Designing an antibody Fv against the clostridial protease Prp

This site on Prp, a ribosomal processing cysteine protease from Clostridia, mixes acidic side chains, small hydrophobic patches and exposed backbone. A binder must cover the nonpolar surface while replacing the hydrogen bonds that the polar groups make with water.

Target sequence: MTTVEVYRGPDGLLRGFRAQGHAGAGTSGRDIVCAAVSALTQTAVNALETVAGVQTHPTVDEDAGLLECVLPQGLDAQRARTADIVLRTVRQGLMDIQTSYPRHVRVLLKEWR

Starting Fv: VH: EVKLLESGPGLVQPSQTLSLTCTVSGFSLNSGLFSWVRQPPGKGLEWIAAISSKGDEYYNSALKSRLSINRDTSKSQVFLKMNSLQTEDTAIYFCTRLEKIRQYFYWGPGTMVTVSS VL: DIQMTQSPPSLSASLGDKVTITCQASQDVKILLAWYQQKPGKAPRQLIRYASLSLLGTPSRFSGSGSGRDFSFSISNVASEDIASYYCLQNRELFTFGAGTKLEIK

Folding the sequences together gives this model.
């Protein structure tokens, strides 16, 4: 089971995410789902910088299957809004994977602070 | 937030063993790839060794017979040993970290090692 | 081992010029190539990641391009603060730096 928690700030804008775990399916199903989640979450990390102009410092633990990425504090409104669009786009992709593989992927919305 | 800090003996004699330490803060050693890079005065950059988050060791093939890279995850330290030092090993030695998703390299300020009798 | 052939070894430019530095890999490194600026007495500063993506804080006049084995780095509108040595680095298989290019202003 791969769990992706998407963080929402008090202003309703997304603030980041935490992906953890492994898909847990048999060999064939696990590889496909893990690859899809990894592609989307790594894209989010890079797109926050290349599209939104927001540098982040992601936390990675390969043994735990962890990737966490959180926006810095104090972003101006334009960069915060663009980052929100990037994160919402990625969340949509993760939810589409969840629809296809509900036993292997769980996408949750969590309040940030 | 991220800091890499090299420490070493400064001056060593030929034929002796160099021991360098990189102290890491702001990252776990179980994330990223840590390397040693050297630069002789007035010359270019040369990668010499790396250690992965899983402890796999990698060496520059030209230097491999003289090198050992290790780590202590509990102290957040990466170590380099180089045997049989010669004057040509005089260089600034840098500790680096590669974050693979973004392809960002983090560098310490470097430590000067002079090999001289 | 992957060899990186960087050229030219030195450049002399006038302010406002465009200069180009190249690196050629002995094997396919895909886009796992970085470009660095190093000023005397300082640690290298990374300018470009993934062959063509600027880091935040990299002036827009710096650019990189290429994939596979052939890579270019350009400085448009050269300024006096661009006096430095420049290096490429491949990290597809271990790490290999180019020999460097020293940029001077006429």
């Amino acid at each position: 089971m791969t769990t992706v928690e998407v963080y929402r700030g008090p202003d309703g804008l997304l603030r980041g995410f935490r992906a953890q775990g492994h898909a847990g399916a048999g060999t064939s199903g696990r590889d496909i789902v893990c690859a899809a989640v990894s592609a989307l979450t790594q894209t989010a990390v890079n797109a926050l910088e290349t599209v939104a102009g927001v540098q982040t410092h992601p936390t990675v633990d390969e043994d735990a299957g962890l990737l966490e990425c959180v926006l810095p504090q104090g972003l101006d409104a334009q960069r915060a809004r663009t980052a929100d669009i990037v994160l919402r786009t990625v969340r949509q992709g993760l939810m589409d994977i969840q629809t296809s593989y509900p036993r292997h992927v769980r996408v949750l919305l969590k309040e940030w602070r | 937030e991220v800091k890499l800090l090299e420490s070493g003996p400064g001056l060593v004699q030929p034929s002796q063993t160099l021991s360098l330490t990189c102290t890491v803060s702001g990252f776990s050693l179980n994330s990223g790839l840590f390397s040693w890079v050297r630069q002789p005065p007035g010359k270019g950059l040369e990668w010499i060794a790396a250690i992965s988050s899983k402890g796999d060791e990698y060496y520059n093939s030209a230097l491999k017979s003289r090198l050992s890279i290790n780590r202590d995850t509990s102290k957040s330290q990466v170590f380099l040993k180089m045997n049989s030092l010669q004057t040509e090993d005089t260089a600034i030695y840098f500790c680096t970290r590669l974050e693979k998703i973004r392809q960002y390299f983090y560098w310490g300020p470097g430590t000067m090692v002079t090999v001289s009798s | 081992d992957i060899q990186m052939t960087q050229s030219p070894p030195s450049l002399s430019a006038s302010l406002g010029d465009k200069v180009t530095i190249t690196c050629q890999a002995s094997q396919d490194v895909k886009i796992l190539l970085a470009w660095y600026q190093q000023k005397p007495g300082k640690a290298p500063r990374q300018l470009i990641r993934y062959a063509s993506l600027s880091l935040l804080g990299t002036p827009s006049r710096f650019s990189g391009s290429g994939s596979g084995r052939d890579f270019s780095f350009s400085i448009s509108n050269v300024a006096s603060e661009d006096i430095a040595s420049y290096y490429c680095l491949q990290n597809r298989e271990l790490f290999t730096f180019g020999a460097g290019t020293k940029l001077e202003i006429k």

All structures and affinity judgments here are computed, and none has been checked by experiment. Numbering is sequential along each chain. Binder residues are marked VH or VL, and unmarked residues belong to the target.

At the outset, VH Ile101 sits against Gln42, Val45 and Leu67, while VL Arg49 engages Asn46 and Glu49. Each step alters the reference, meaning the best design so far.

1. Problem: In CDR-L2, VL Leu56 rests on Glu49, Gly53 and Gln55. What does VL L56V do? Solution: It is expected to enhance affinity and becomes the reference. Valine keeps those contacts and adds a backbone hydrogen bond to Glu49, perhaps because the shorter side chain lets the loop approach.

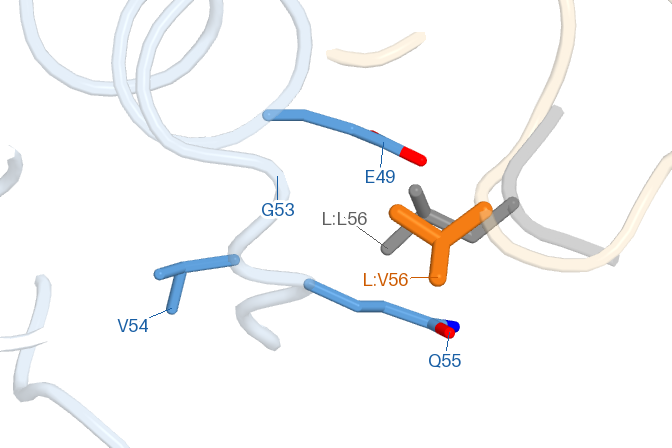
VL L56V beside Glu49, Gly53, Val54 and Gln55, with the old side chain gray, the new one orange and target residues blue. Each close-up shows one of several predicted models, with close polar atoms joined by dashes; the text goes by what most predictions agree on, which may be fewer bonds.

2. Problem: VH Ser31, in CDR-H1, hydrogen-bonds to the Val60 backbone. How does VH S31G fare? Solution: A predicted gain, carried forward. Glycine only grazes Val60 and Asp61, and VH Lys54 loses a salt bridge to Asp63, but VH Asn30 gains a backbone-to-backbone hydrogen bond with Glu62. Glycine's flexibility may permit this pairing.

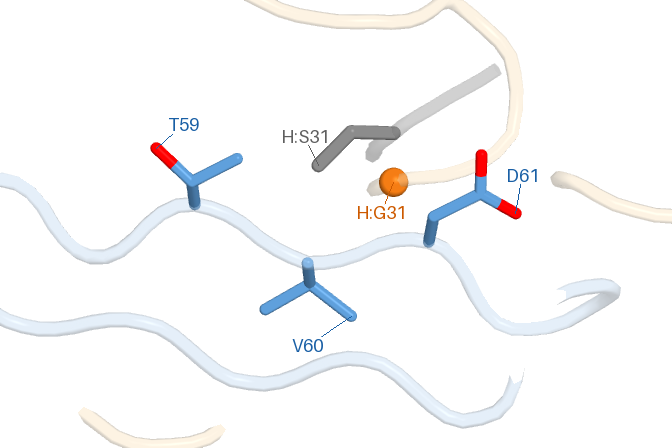
VH S31G near Thr59, Val60 and Asp61.

3. Problem: VH Tyr106, in CDR-H3, lies against His57 and hydrogen-bonds to it. What follows from VH Y106S? Solution: The substitution is expected to reduce affinity. Serine makes no lasting contact, and although VH Tyr104 gains a hydrogen bond to Glu49, VL Val56 loses hold of Glu49 and Gly53. The ring may help seat neighboring loops.

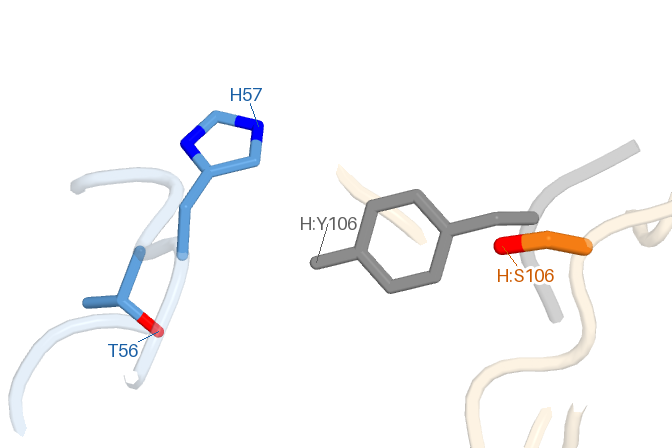
VH Y106S near Thr56 and His57.

4. Problem: VH Arg102, in CDR-H3, covers Val45 and Pro58, forms a salt bridge with Glu49 and hydrogen-bonds to the Thr56 backbone. What about VH R102N? Solution: The predicted loss is large, and the complex cannot be modelled reliably. Asparagine probably lacks the reach and charge for these jobs.

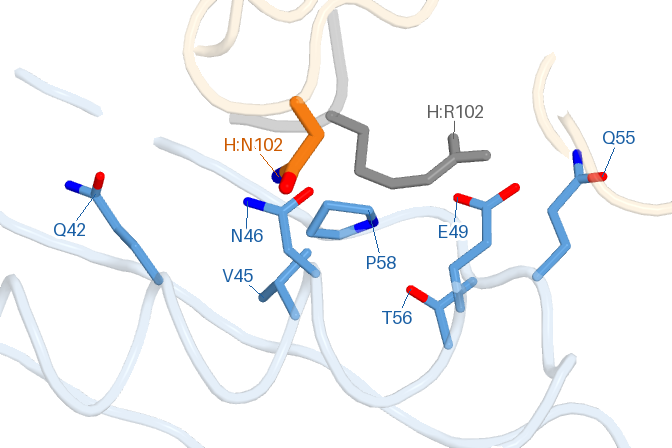
VH R102N overlaid on the reference pose, near Val45, Glu49, Thr56 and Pro58.

5. Problem: VH Asn30 pairs with the Glu62 backbone, and VL Leu53, in CDR-L2, brushes Thr50. What comes of VH N30T/VL L53V? Solution: The pair is expected to reduce affinity sharply, leaving the binding mode uncertain. Both new side chains branch near the backbone and could distort their loops, but either might be responsible.

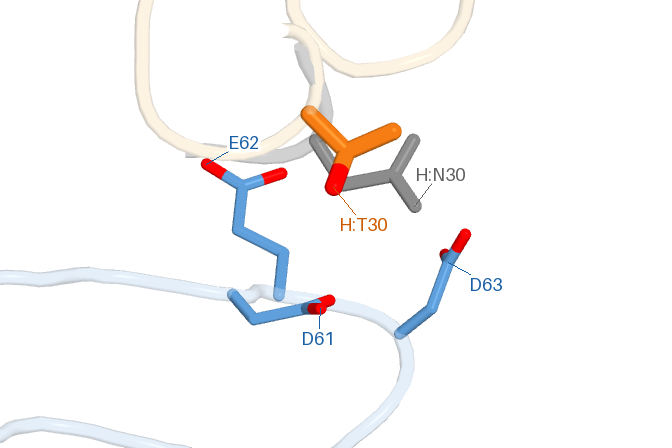
VH N30T near Asp61, Glu62 and Asp63.

6. Problem: VH Gly31 skims Val60 and Asp61, while VH Ser53, in CDR-H2, hydrogen-bonds to Glu62. How does VH G31V/S53H compare? Solution: A large predicted loss. The valine meets Val60, the histidine both bonds to and leans on Glu62, and VL Leu53 settles against Thr50. Yet VH Asn30 loses its backbone bond, suggesting that bulk at one or both positions displaces the loop.

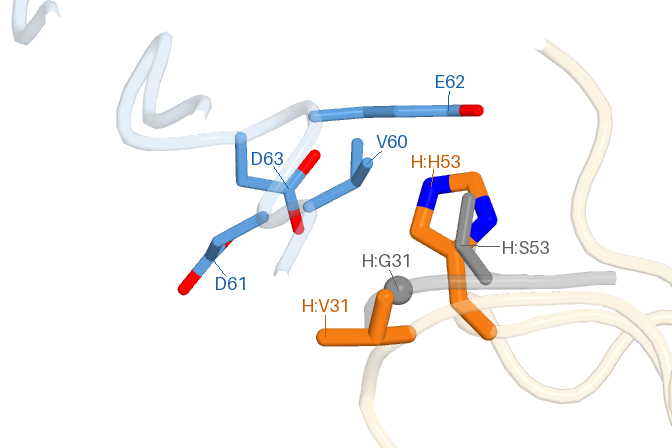
VH G31V/S53H beside Val60, Asp61, Glu62 and Asp63.

7. Problem: VH Ser53 offers its hydroxyl to Glu62. What does VH S53G do by itself? Solution: Predicted affinity is about unchanged, and the reference stays. Glycine makes no lasting contact, so the hydrogen bond seems worth little, perhaps because water can replace it.

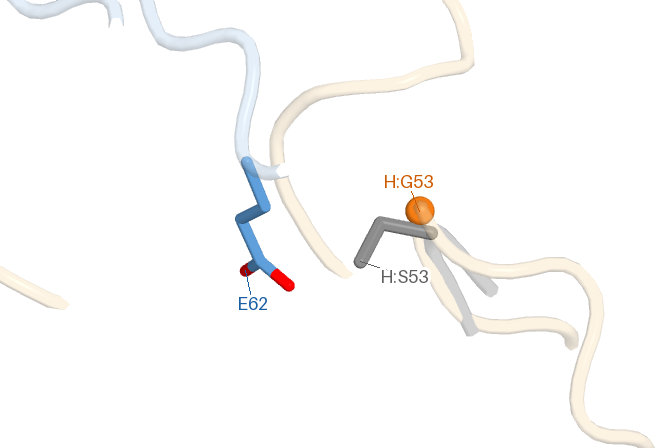
VH S53G beside Glu62.

8. Problem: VH Gly31 lightly touches Val60 and Asp61. Framework residue VL Arg49 hydrogen-bonds to Asn46 and forms a salt bridge with Glu49. What results from VH G31A/VL R49L? Solution: A large predicted loss, with no dependable docking arrangement. Leucine can supply neither polar interaction, and alanine may crowd CDR-H1, but their effects cannot be separated.

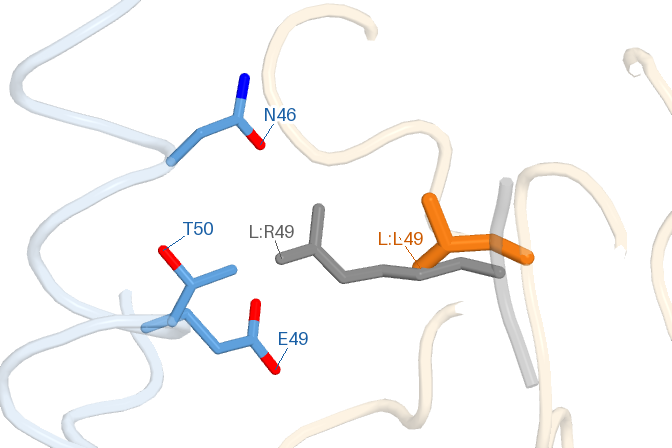
VL R49L overlaid on the reference pose, near Asn46, Glu49 and Thr50.

9. Problem: VL Val56 contacts Glu49, Gly53 and Gln55, with a backbone bond to Glu49. VL Glu93, in CDR-L3, has no stable contact. How does VL V56F/E93N fare? Solution: The pair is expected to enhance affinity and forms the new reference. Phenylalanine drops the backbone bond but extends its coverage to Val54, while the asparagine stays clear of the target. VH Tyr104 gains a bond to Glu49, as VH Glu99 loosens from Pro58 and VH Tyr106 leaves His57. Broader packing or removal of a negative charge could explain the gain.

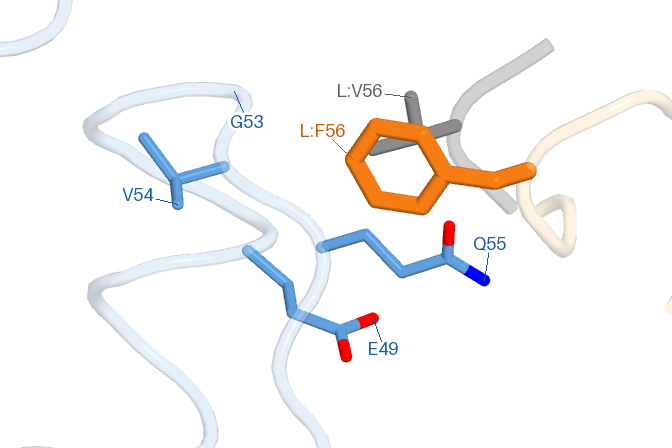
VL V56F against Glu49, Gly53, Val54 and Gln55.

10. Problem: VL Phe56 spans Glu49, Gly53, Val54 and Gln55. What happens with VL F56L? Solution: A predicted loss. Leucine misses Glu49, and the bonds from VH Tyr104 to Glu49 and VH Asn30 to Asp63 disappear, although the Pro58 and His57 contacts return. The ring appears to fit this patch better than leucine does.

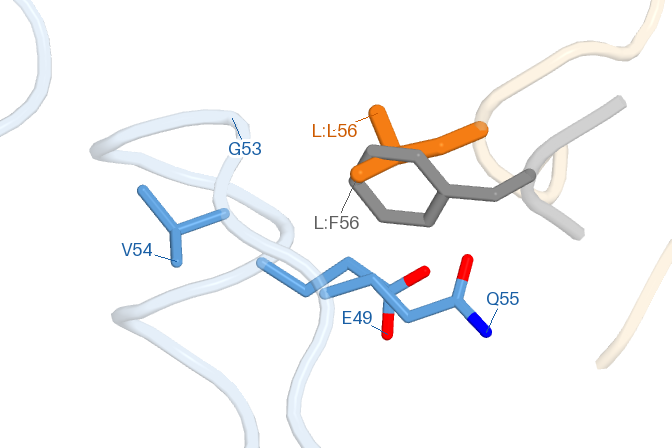
VL F56L against Glu49, Gly53, Val54 and Gln55.

11. Problem: In CDR-H3, VH Glu99 grazes Pro58, and VH Arg102 engages Val45, Glu49, Thr56 and Pro58. What does VH E99K/R102Q bring? Solution: It is expected to reduce affinity greatly, and no convincing complex emerges. Glutamine cannot form the salt bridge, and the nearby lysine apparently fails to compensate or does harm of its own.

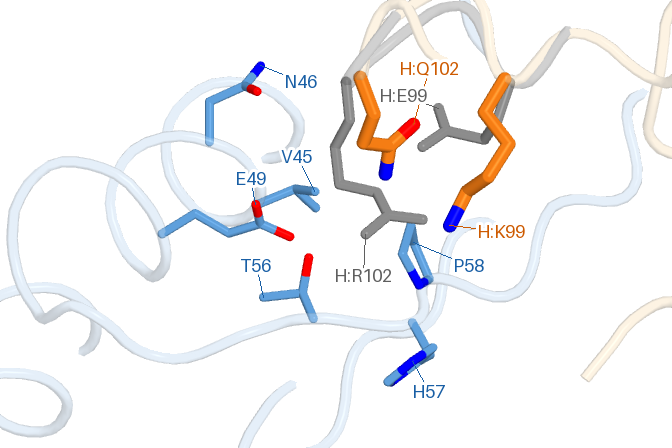
VH E99K/R102Q overlaid on the reference pose, near Val45, Glu49, Thr56 and Pro58.

12. Problem: VL Phe56 covers Glu49 and the Gly53 to Gln55 loop. What does the hydroxyl of VL F56Y change? Solution: It brings a predicted loss. Tyrosine retains only Gln55, possibly because accommodating the polar group shifts the ring off the patch.

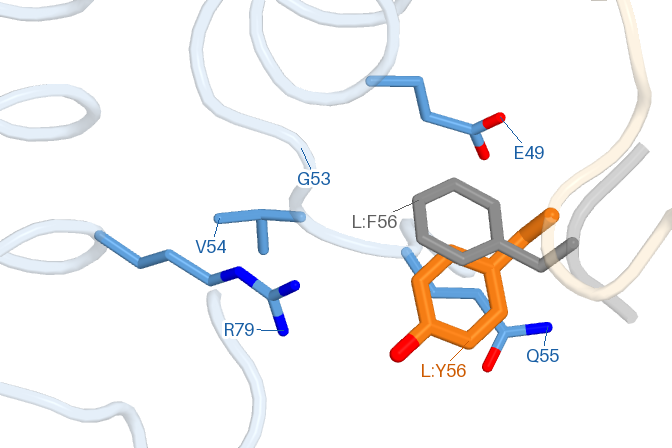
VL F56Y with Glu49, Gly53, Val54, Gln55 and Arg79.

13. Problem: In CDR-H2, VH Ser53 touches and hydrogen-bonds to Glu62, while VH Glu57 has no lasting contact. How does VH S53G/E57T compare? Solution: A predicted gain, adopted as the reference. Glycine just brushes Glu62, threonine makes no stable contact, and VH Asn30 loses its bond to Asp63, so contacts do not explain the result. Removing a negative charge may help against an acidic site. VH S53G alone was neutral, but in an earlier background, so the credit remains uncertain.

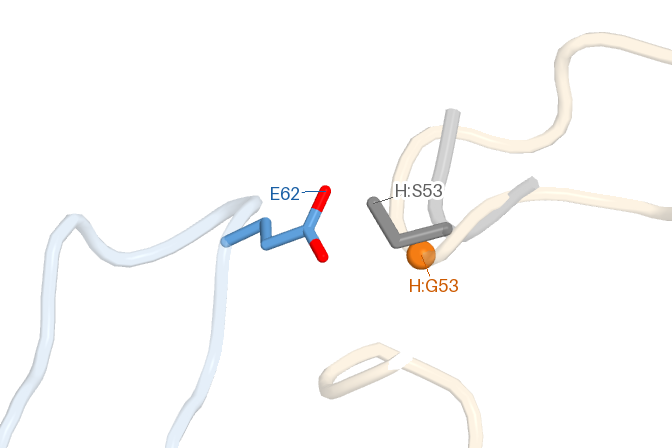
VH S53G near Glu62.

14. Problem: VL Phe56 still lies across Glu49, Gly53, Val54 and Gln55. What is the effect of VL F56R? Solution: It is expected to reduce affinity severely. Arginine touches and hydrogen-bonds to Gln55 alone, forming no salt bridge with Glu49. This patch seems to prefer nonpolar cover.

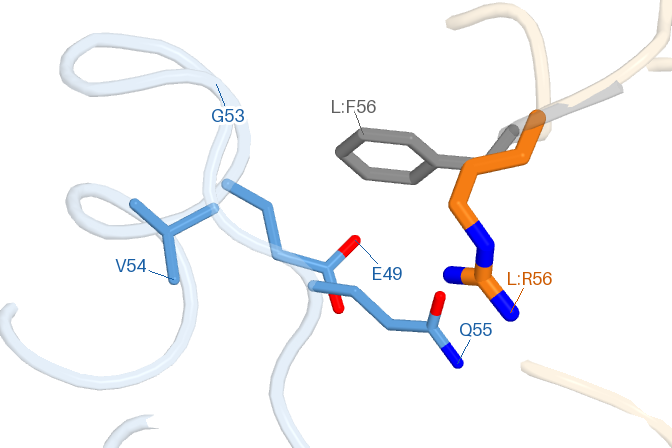
VL F56R with Glu49, Gly53, Val54 and Gln55.

15. Problem: VL Lys30, in CDR-L1, has no regular partner on the target. What about VL K30R? Solution: Predicted affinity holds roughly level, and the substitution is not kept. Arginine finds no partner either and preserves the charge, which likely explains the indifference.

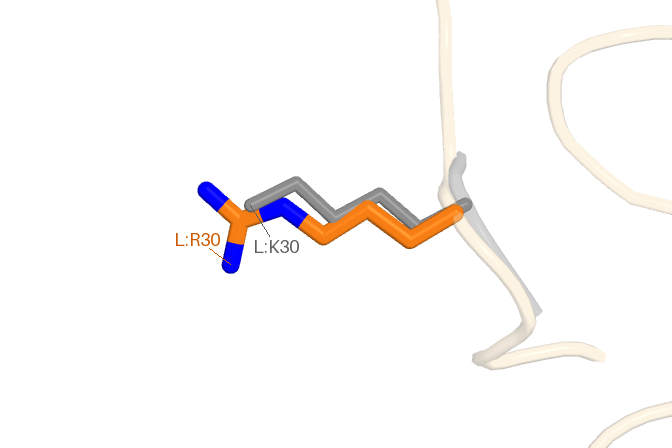
VL K30R, with no target residue close enough to draw.

16. Problem: VH Arg102 packs against Val45 and Pro58 and bonds to Glu49 and Thr56. What follows from VH R102Y? Solution: The predicted loss is large, with the Fv's placement left unresolved. Size alone seems insufficient, since tyrosine lacks arginine's flexible stem and charged tip.

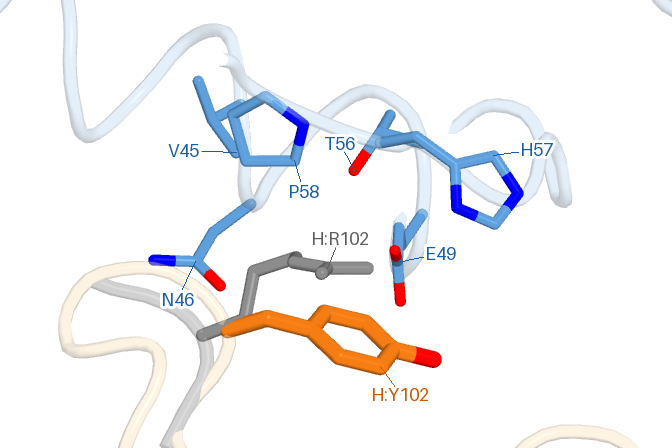
VH R102Y overlaid on the reference pose, near Val45, Glu49, Thr56 and Pro58.

The best design comes from step 13 and carries VH S31G/S53G/E57T and VL L56F/E93N. Its interface is confidently modelled, with a large predicted gain over the start.

Final Fv: VH: EVKLLESGPGLVQPSQTLSLTCTVSGFSLNGGLFSWVRQPPGKGLEWIAAISGKGDTYYNSALKSRLSINRDTSKSQVFLKMNSLQTEDTAIYFCTRLEKIRQYFYWGPGTMVTVSS VL: DIQMTQSPPSLSASLGDKVTITCQASQDVKILLAWYQQKPGKAPRQLIRYASLSLFGTPSRFSGSGSGRDFSFSISNVASEDIASYYCLQNRNLFTFGAGTKLEIK

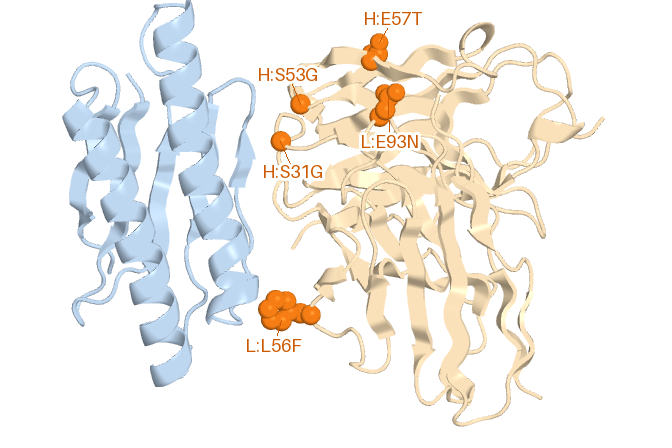
The final complex, with the target pale blue, the binder pale orange and side chains that differ from the start as orange spheres.

The predictions favor a core built around Glu49, with salt bridges from VH Arg102 and VL Arg49 and a hydrogen bond from VH Tyr104. Hydrophobic VH Ile101 covers Gln42, Val45 and Leu67 and bonds to Asn46 through its backbone, though it is never varied. Beside this core, the Gly53 to Gln55 loop suits a nonpolar side chain at VL 56, with phenylalanine preferred to leucine, tyrosine or arginine. At Glu62, the models favor a close approach, with backbone bonds from VH Asn30 and VH Gly32, packing from VH Lys54, and small residues at VH 31 and 53.

They argue against replacing VH Arg102, shrinking VH Tyr106 to serine, or putting a polar side chain at VL 56. Removing VL Arg49 and adding bulk near Glu62 also look risky, although that evidence comes only from paired substitutions.